Fitting a nanobody to WDR55

An arginine stands out on the surface we are looking at, a positive charge among aspartates, glutamates and a few aromatic rings. It belongs to our target, WD repeat-containing protein 55 (WDR55) of Arabidopsis thaliana.

Here is the target: MEIDLGANAFGIDFHPSTNLVAAGLIDGHLHLYRYDSDSSLVRERKVRAHKESCRAVRFIDDGQRIVTASADCSILATDVETGAQVAHLENAHEDAVNTLINVTETTIASGDDKGCVKIWDTRQRSCSHEFNAHEDYISGMTFASDSMKLVVTSGDGTLSVCNLRTSKVQSQSEFSEDELLSVVIMKNGRKVICGTQNGTLLLYSWGFFKDCSDRFVDLAPNSVDALLKLDEDRLITGCDNGIISLVGILPNRIIQPIGSHDYPIEDLALSHDKKFLGSTAHDSMLKLWNLEEILEGSNVNSGNASGAAEDSDSDNDGMDLDNDPSKSSKGSKRKTKSKANTLNATNNFFADL

And here is our starting binder, a nanobody: DVQLVESGGGLVQPGGSLRLSCAASGFTFSRYYVGWFRQAPGKEREFIGAISRSGSYTYYAVSEKGRFTISRDNSKNTLYLQMNSLRPEDTAVYYCAAQRRYFSGSYTYEYDYWGQGTLVTVSS

This is the structural model for those sequences.
């Protein structure tokens, strides 16, 4: 299901418990859409949040409020039910604010165009930490709650690890020879995956951040502007060729396409129940993809892909051409795993401090 | 120093064609989205179109559909605008602009660097 937003969206986030999705638009507006499983996508609210582009959006307080960040250097909180402004930090950063992430129930992180990262207490409306490890725009952030460490990527081609307990930048990688655009933590916290401008995924081992331990180069040579963790072995990529793909990590492979836009992908998000993938692109479109149907159809149709096939590559390749679809015994026992995918670990933080 | 320098402007007759160039220096050109704007006397600055960092995607303002072509050559750090079927209404100062990470379309406050402009006059 899809809708024309009337302007490009920079950021998208799903409500943590209801069928709402928020988008931050290049014209400074915040849009709220209500959706249902019957492919209905209706704008519930439009708020003039900022004077310049709304570059990031996140639900907080169990979805009662939305935080937005803007190129006008401000951060705004809006009440979801009324659309009223609750808080406004007019000079939150000295430069345009590009990204937001939930950290704990009462804290969020913001990153700006010049490499500054700030941690905010949402109740006191005050900055509790500031990290200046980067010399170029902050592109992505992800949080490891078990160690209280924020992983940050930048257009300067480096990844940094900021320790919120010590208020120090604990590690910073070597220059990766390309801009880092996106980041997720996978493999139960053991791997950090970064998307790059040239289309390579860089895999870092946790604790060994100086240089990547592996590279996945089989994607098209198109920037990987968005990454989402689906589970500990699979992620979703959004690239500037408009293609959205399901990708496996260790073993590294492209599993299947999910969808596409005619223009570069800007952002990706998962619904609270993991049923829908939301995508925005440079075509002014918001698209919702039914992952249950897409992934279930793949399981059924992957009969000739031999389900556990990745483990049986030893078969006889020199012998037959169409190794049999008869290995499709995975069946359609589609089992929805809850938030265990934790592709947005920040939701857990809002439930717990 | 960052510089964007437009060239190729001048006087052209209605129905004619003109090719503008924008030479970039002082930054890594291939890592920027770049676009063209114009400003006629007494009017607001108007977006013409933009092109992705690799050059694989172009976006045009609706009013310019089919007459203008944007291209780039990253090996020469140069952005181009090919203008065909020119009209007197196309008379303006033409600017190139660059933005690091985002494709912002017409929103001028999203662009980091601007050229000084080149004048195009369409008149008989």

Numbering runs sequentially along each chain, not by an antibody scheme. All the structures and outcomes come from computation rather than experiment. Each trial makes swaps in the best design so far, which we call the parent.

We begin in the binder's third binding loop, CDR3, with phenylalanine 103 to threonine and tyrosine 109 to histidine. Phe103 rests against target His282. Tyr109 lies on target Glu52 and Ser53, hydrogen bonding to the backbones of Ile26 and Ser53. The binder with these swaps is predicted, with some doubt, to bind less avidly than the parent. In a shifted pose, Thr103 meets target Phe10 and Ile26, while His109 keeps only Glu52. Shorter side chains may fail to reach the old partners, though either swap could be responsible.

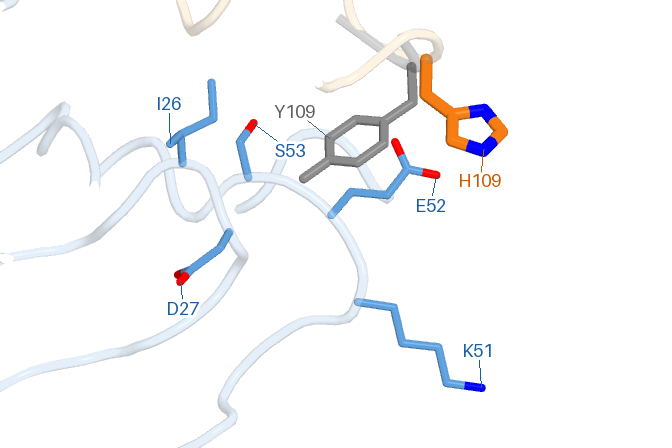
Tyrosine 109 to histidine near target Ile26, Glu52 and Ser53, with the old side chain gray, the new one orange and target residues blue. Each close-up shows one of several predicted models, with close polar atoms joined by dashes; a bond that most other predictions lack is treated as absent in the text.

Next, in CDR2, come alanine 50 to threonine, serine 54 to threonine and serine 56 to glycine. None of the old residues steadily touches the target. This mutant, the prediction says, probably binds less avidly than the parent. The new residues make no lasting contact either, but the binder shifts and its Tyr33 leaves target His282, so any effect seems indirect.

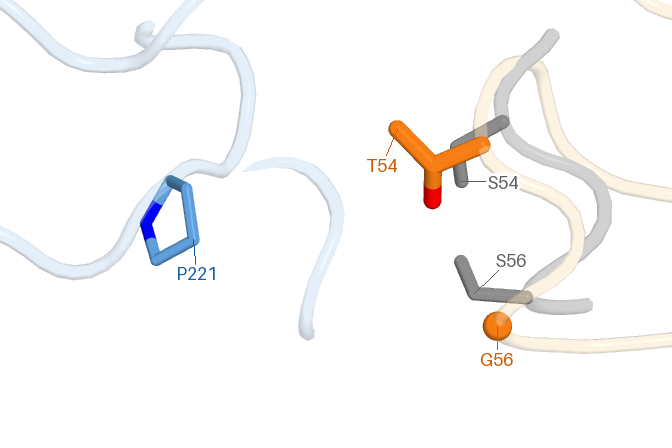
Serine 54 to threonine and serine 56 to glycine, with target Pro221.

Now serine 54 to threonine and serine 56 to glycine accompany glutamine 99 to lysine, at a CDR3 position that also lacks a steady partner. These substitutions sharply reduce predicted affinity. No reliable pose emerges, so we have no contacts to explain why.

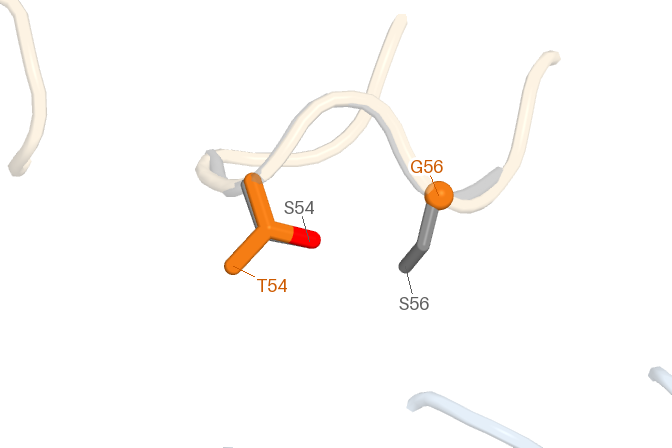
Serine 54 to threonine and serine 56 to glycine, with the parent laid onto the new pose.

The same two CDR2 swaps are then joined by serine 104 to threonine in CDR3, where Ser104 grazes target Phe10 and Ile26. Incorporating all three is expected to reduce affinity, though that is uncertain. Thr104 sits more firmly on both residues, but binder Thr54 and Tyr33 now engage the target's tail, from Ser332 to Thr336, and binder Arg31 loses its salt bridge to target Asp178. That rearrangement may outweigh the local gain.

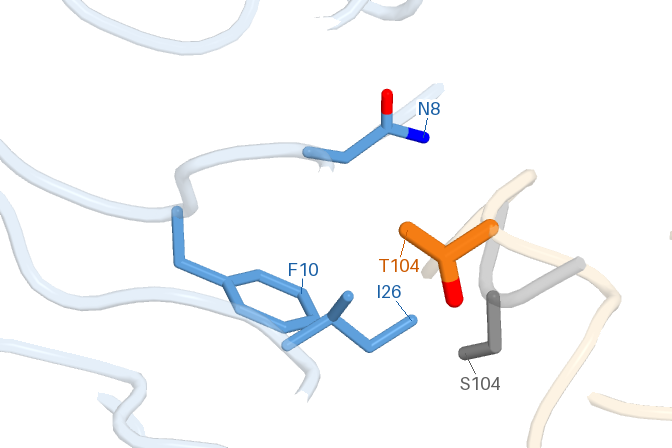
Serine 104 to threonine beside target Asn8, Phe10 and Ile26.

Still on the starting design, we try glycine 35 to alanine in CDR1, with serine 54 to threonine and serine 56 to glycine. None of these positions holds onto the target. The resulting binder is predicted to bind more avidly than the parent, and all three swaps carry forward. They make no steady contacts themselves, but binder Tyr59 gains target His282, while binder Arg53 loses its salt bridge to target Asp225. Alanine may steady the base of the loop, although it is never tested alone.

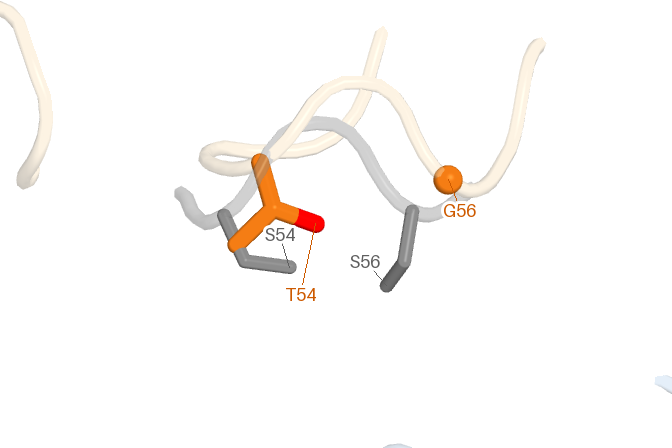
Serine 54 to threonine and serine 56 to glycine, with no target residue close enough to draw.

Moving to the framework, we have isoleucine 48 to valine, serine 75 to alanine and leucine 119 to glutamine, all outside the interface. This mutant is expected to bind about as the parent does, so the parent stays. The new side chains also remain off the target, which may be why they matter little.

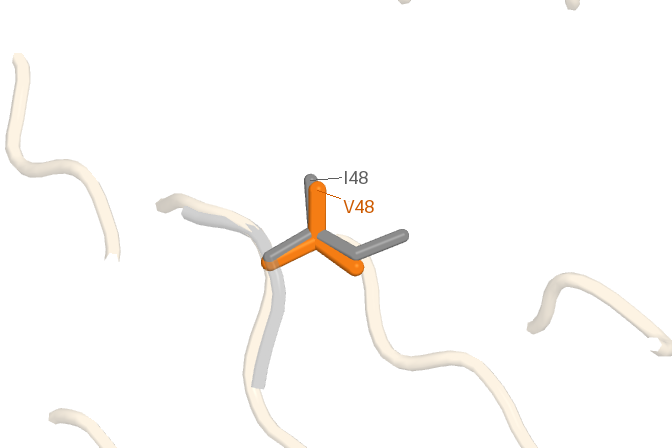
Isoleucine 48 to valine, with no target residue nearby.

Back in CDR2 we take serine 52 to threonine, where the serine has no regular partner. The substitution reduces computed affinity. Thr52 brushes target Asp240, Arg334 and Lys335, and the pose moves, separating binder Tyr33 from target His282 and binder Tyr57 from target Tyr263. The extra methyl group may be hard to accommodate in the parent's pose.

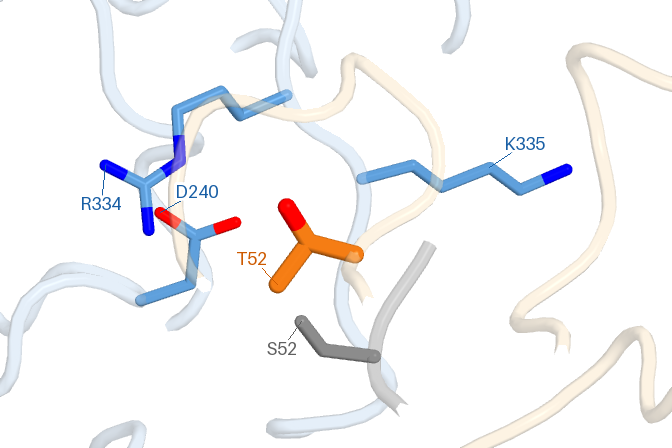
Serine 52 to threonine with target Asp240, Arg334 and Lys335.

Consider threonine 28 to lysine, at a CDR1 position without steady contact. Incorporating it is predicted to leave affinity about the same, and it is set aside. Lys28 finds no partner, so its charge presumably gains little from the acidic site.

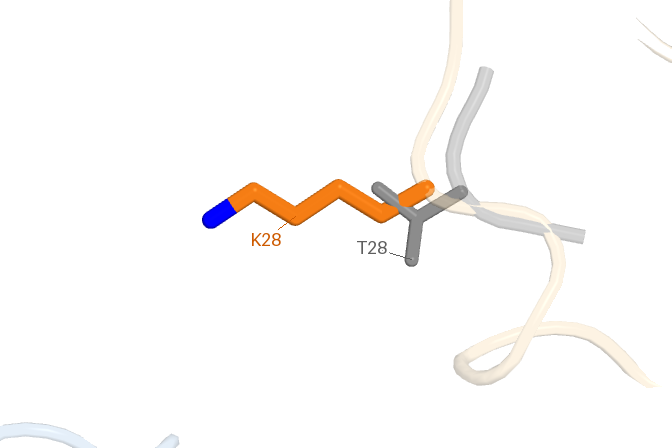
Threonine 28 to lysine, with no target residue in range.

Now take phenylalanine 103 to tyrosine, changing the ring that lies against target His282. The binder with this swap is expected to bind slightly more avidly, and it becomes the parent. Tyr103 keeps the same contact, and the added hydroxyl has no evident partner to explain the small gain.

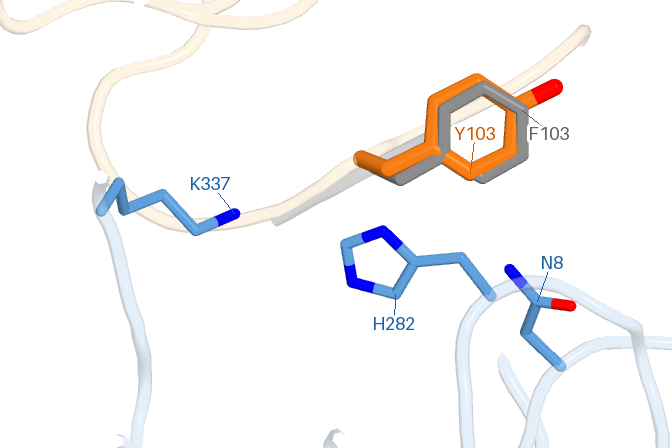
Phenylalanine 103 to tyrosine near target Asn8, His282 and Lys337.

Staying in CDR3, we combine arginine 101 to tryptophan, tyrosine 109 to asparagine and glutamate 110 to glutamine. Arg101 lies on target Tyr137 and hydrogen bonds to the Ile138 backbone. Tyr109 contacts target Ile26, Glu52 and Ser53, and Glu110 touches Ile26 and Ser53 while forming a salt bridge with target Arg55, our opening arginine. These substitutions greatly reduce predicted affinity. The model cannot place the binder with confidence. Losing two charges and a well-placed ring plausibly contributes, but we cannot apportion the blame.

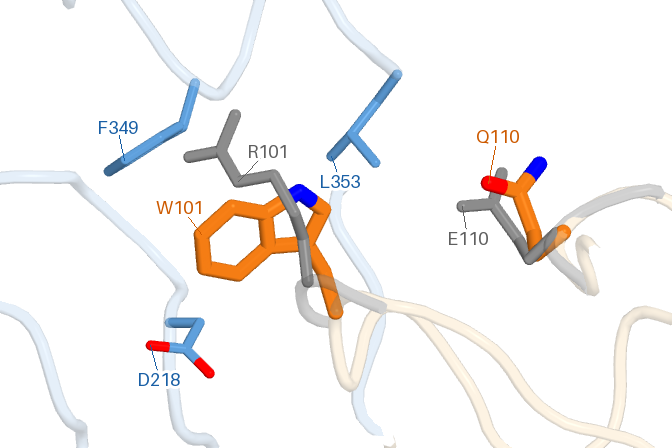
Arginine 101 to tryptophan and glutamate 110 to glutamine, with the parent laid onto the new pose near target Asp218, Phe349 and Leu353.

The next trial spans all three loops: tyrosine 33 to tryptophan, tyrosine 59 to glycine and arginine 101 to asparagine. Both tyrosines touch target His282, Tyr59 also leans on target Tyr263, and Arg101 holds target Tyr137 and Ile138. Incorporating these swaps is predicted to cut affinity severely. Gly59 loses contact, and Trp33 and Asn101 only skim the surface. The likely cost is snug packing, loosened at all three positions at once.

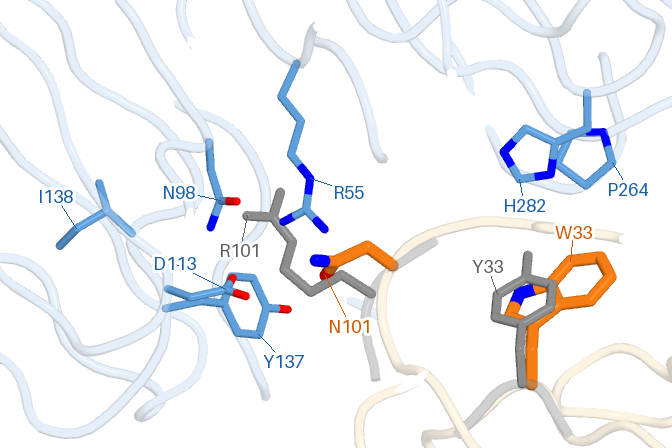
Arginine 101 to asparagine and tyrosine 33 to tryptophan, with target residues including Asp113, Tyr137, Pro264 and His282.

Then come threonine 28 to lysine, alanine 35 to serine and tyrosine 103 back to phenylalanine. Of the old residues, only Tyr103 touches the target, at His282. This binder is predicted to bind slightly more avidly than the parent, and replaces it. The pose shifts, setting Phe103 against target Tyr263 and Pro264 while its backbone hydrogen bonds to His282. Binder Ser30, Arg31 and Tyr33 gain hydrogen bonds to target Gln197, Glu177 and Asp240, respectively. Lys28 and Ser35 stay out of contact, so the gain may come from this reseating, which we cannot assign to one swap.

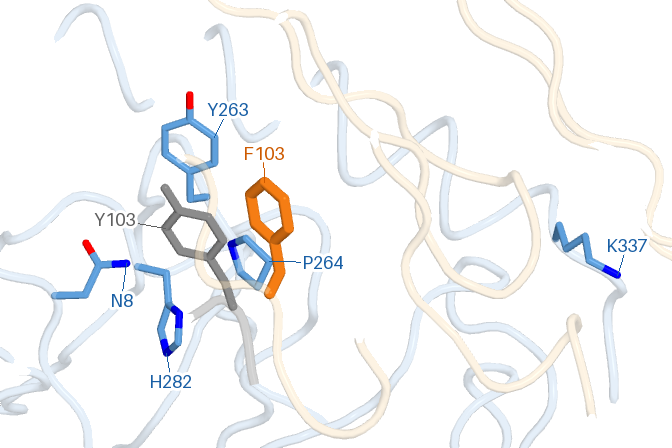
Tyrosine 103 to phenylalanine beside target Tyr263, Pro264 and His282.

We turn to tyrosine 102 to isoleucine and tyrosine 107 to methionine, both in CDR3. Tyr102 nestles among target Phe10, Arg55 and His282, hydrogen bonding to the arginine. Tyr107 covers target Asn8 and Ile26 and bonds to the Asn8 backbone. The mutant is expected to bind less avidly than the parent. Ile102 still touches Phe10 and Arg55, and Met107 meets target Ile26 and Asp27, but both hydrogen bonds vanish. Hydrophobic bulk alone seems a poor substitute for this pair of tyrosines.

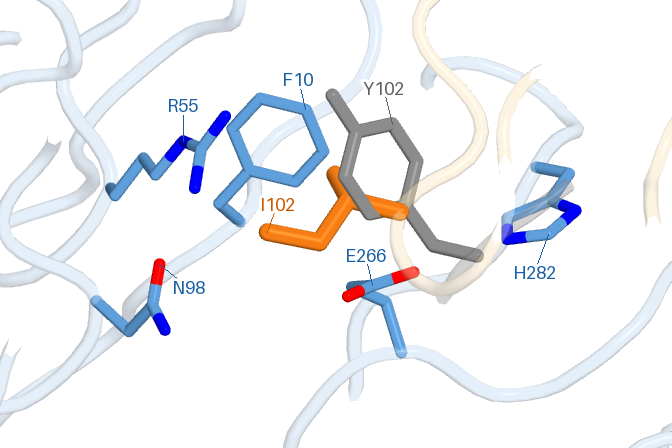
Tyrosine 102 to isoleucine among target Phe10, Arg55 and His282.

Now we pair arginine 31 to asparagine in CDR1 with arginine 101 to isoleucine in CDR3. Arg31 forms a salt bridge with target Glu179 and bonds to the Glu177 backbone. Arg101 pairs with target Asp113 and lies on Tyr137. This mutant is predicted to bind far less avidly than the parent. There is no dependable pose to inspect, but removing two positive charges from an acidic site is a plausible cause.

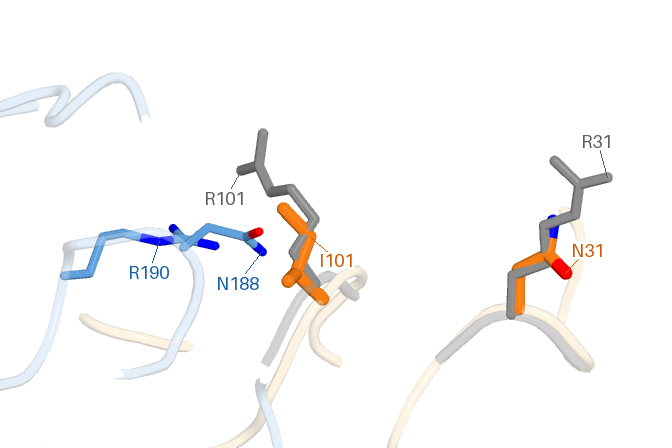
Arginine 101 to isoleucine and arginine 31 to asparagine, with the parent laid onto the new pose near target Asn188 and Arg190.

The best design therefore differs from the start by Lys28, Ser35, Thr54 and Gly56. It is predicted to bind far better than the starting nanobody, with moderate confidence in its modelled interface.

Here is its sequence: DVQLVESGGGLVQPGGSLRLSCAASGFKFSRYYVSWFRQAPGKEREFIGAISRTGGYTYYAVSEKGRFTISRDNSKNTLYLQMNSLRPEDTAVYYCAAQRRYFSGSYTYEYDYWGQGTLVTVSS

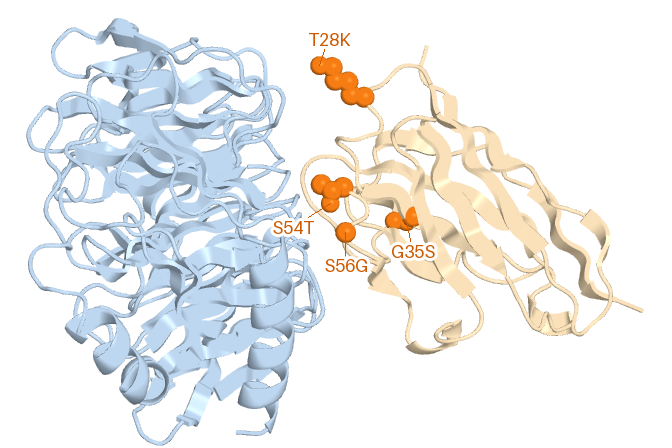
The whole final complex, with the target pale blue, the binder pale orange and side chains that differ from the start as orange spheres.

So what does WDR55 want? The predictions favor long, positive side chains facing its acids: binder Arg31 at Glu179, Arg53 at Asp225 and Asp240, Arg100 at Asp136 and Glu179, and Arg101 at Asp113. The case for Arg53 and Arg100 rests on contacts alone. They also favor binder tyrosines at 33, 59, 102 and 107, which both pack and hydrogen bond, and phenylalanine or tyrosine at 103, near target His282.

They argue against threonine at binder position 52, and against combinations that replace Arg101 or strip away the contacting rings. The favored designs keep those charges and rings, and make modest swaps around them that appear to adjust how the loops sit.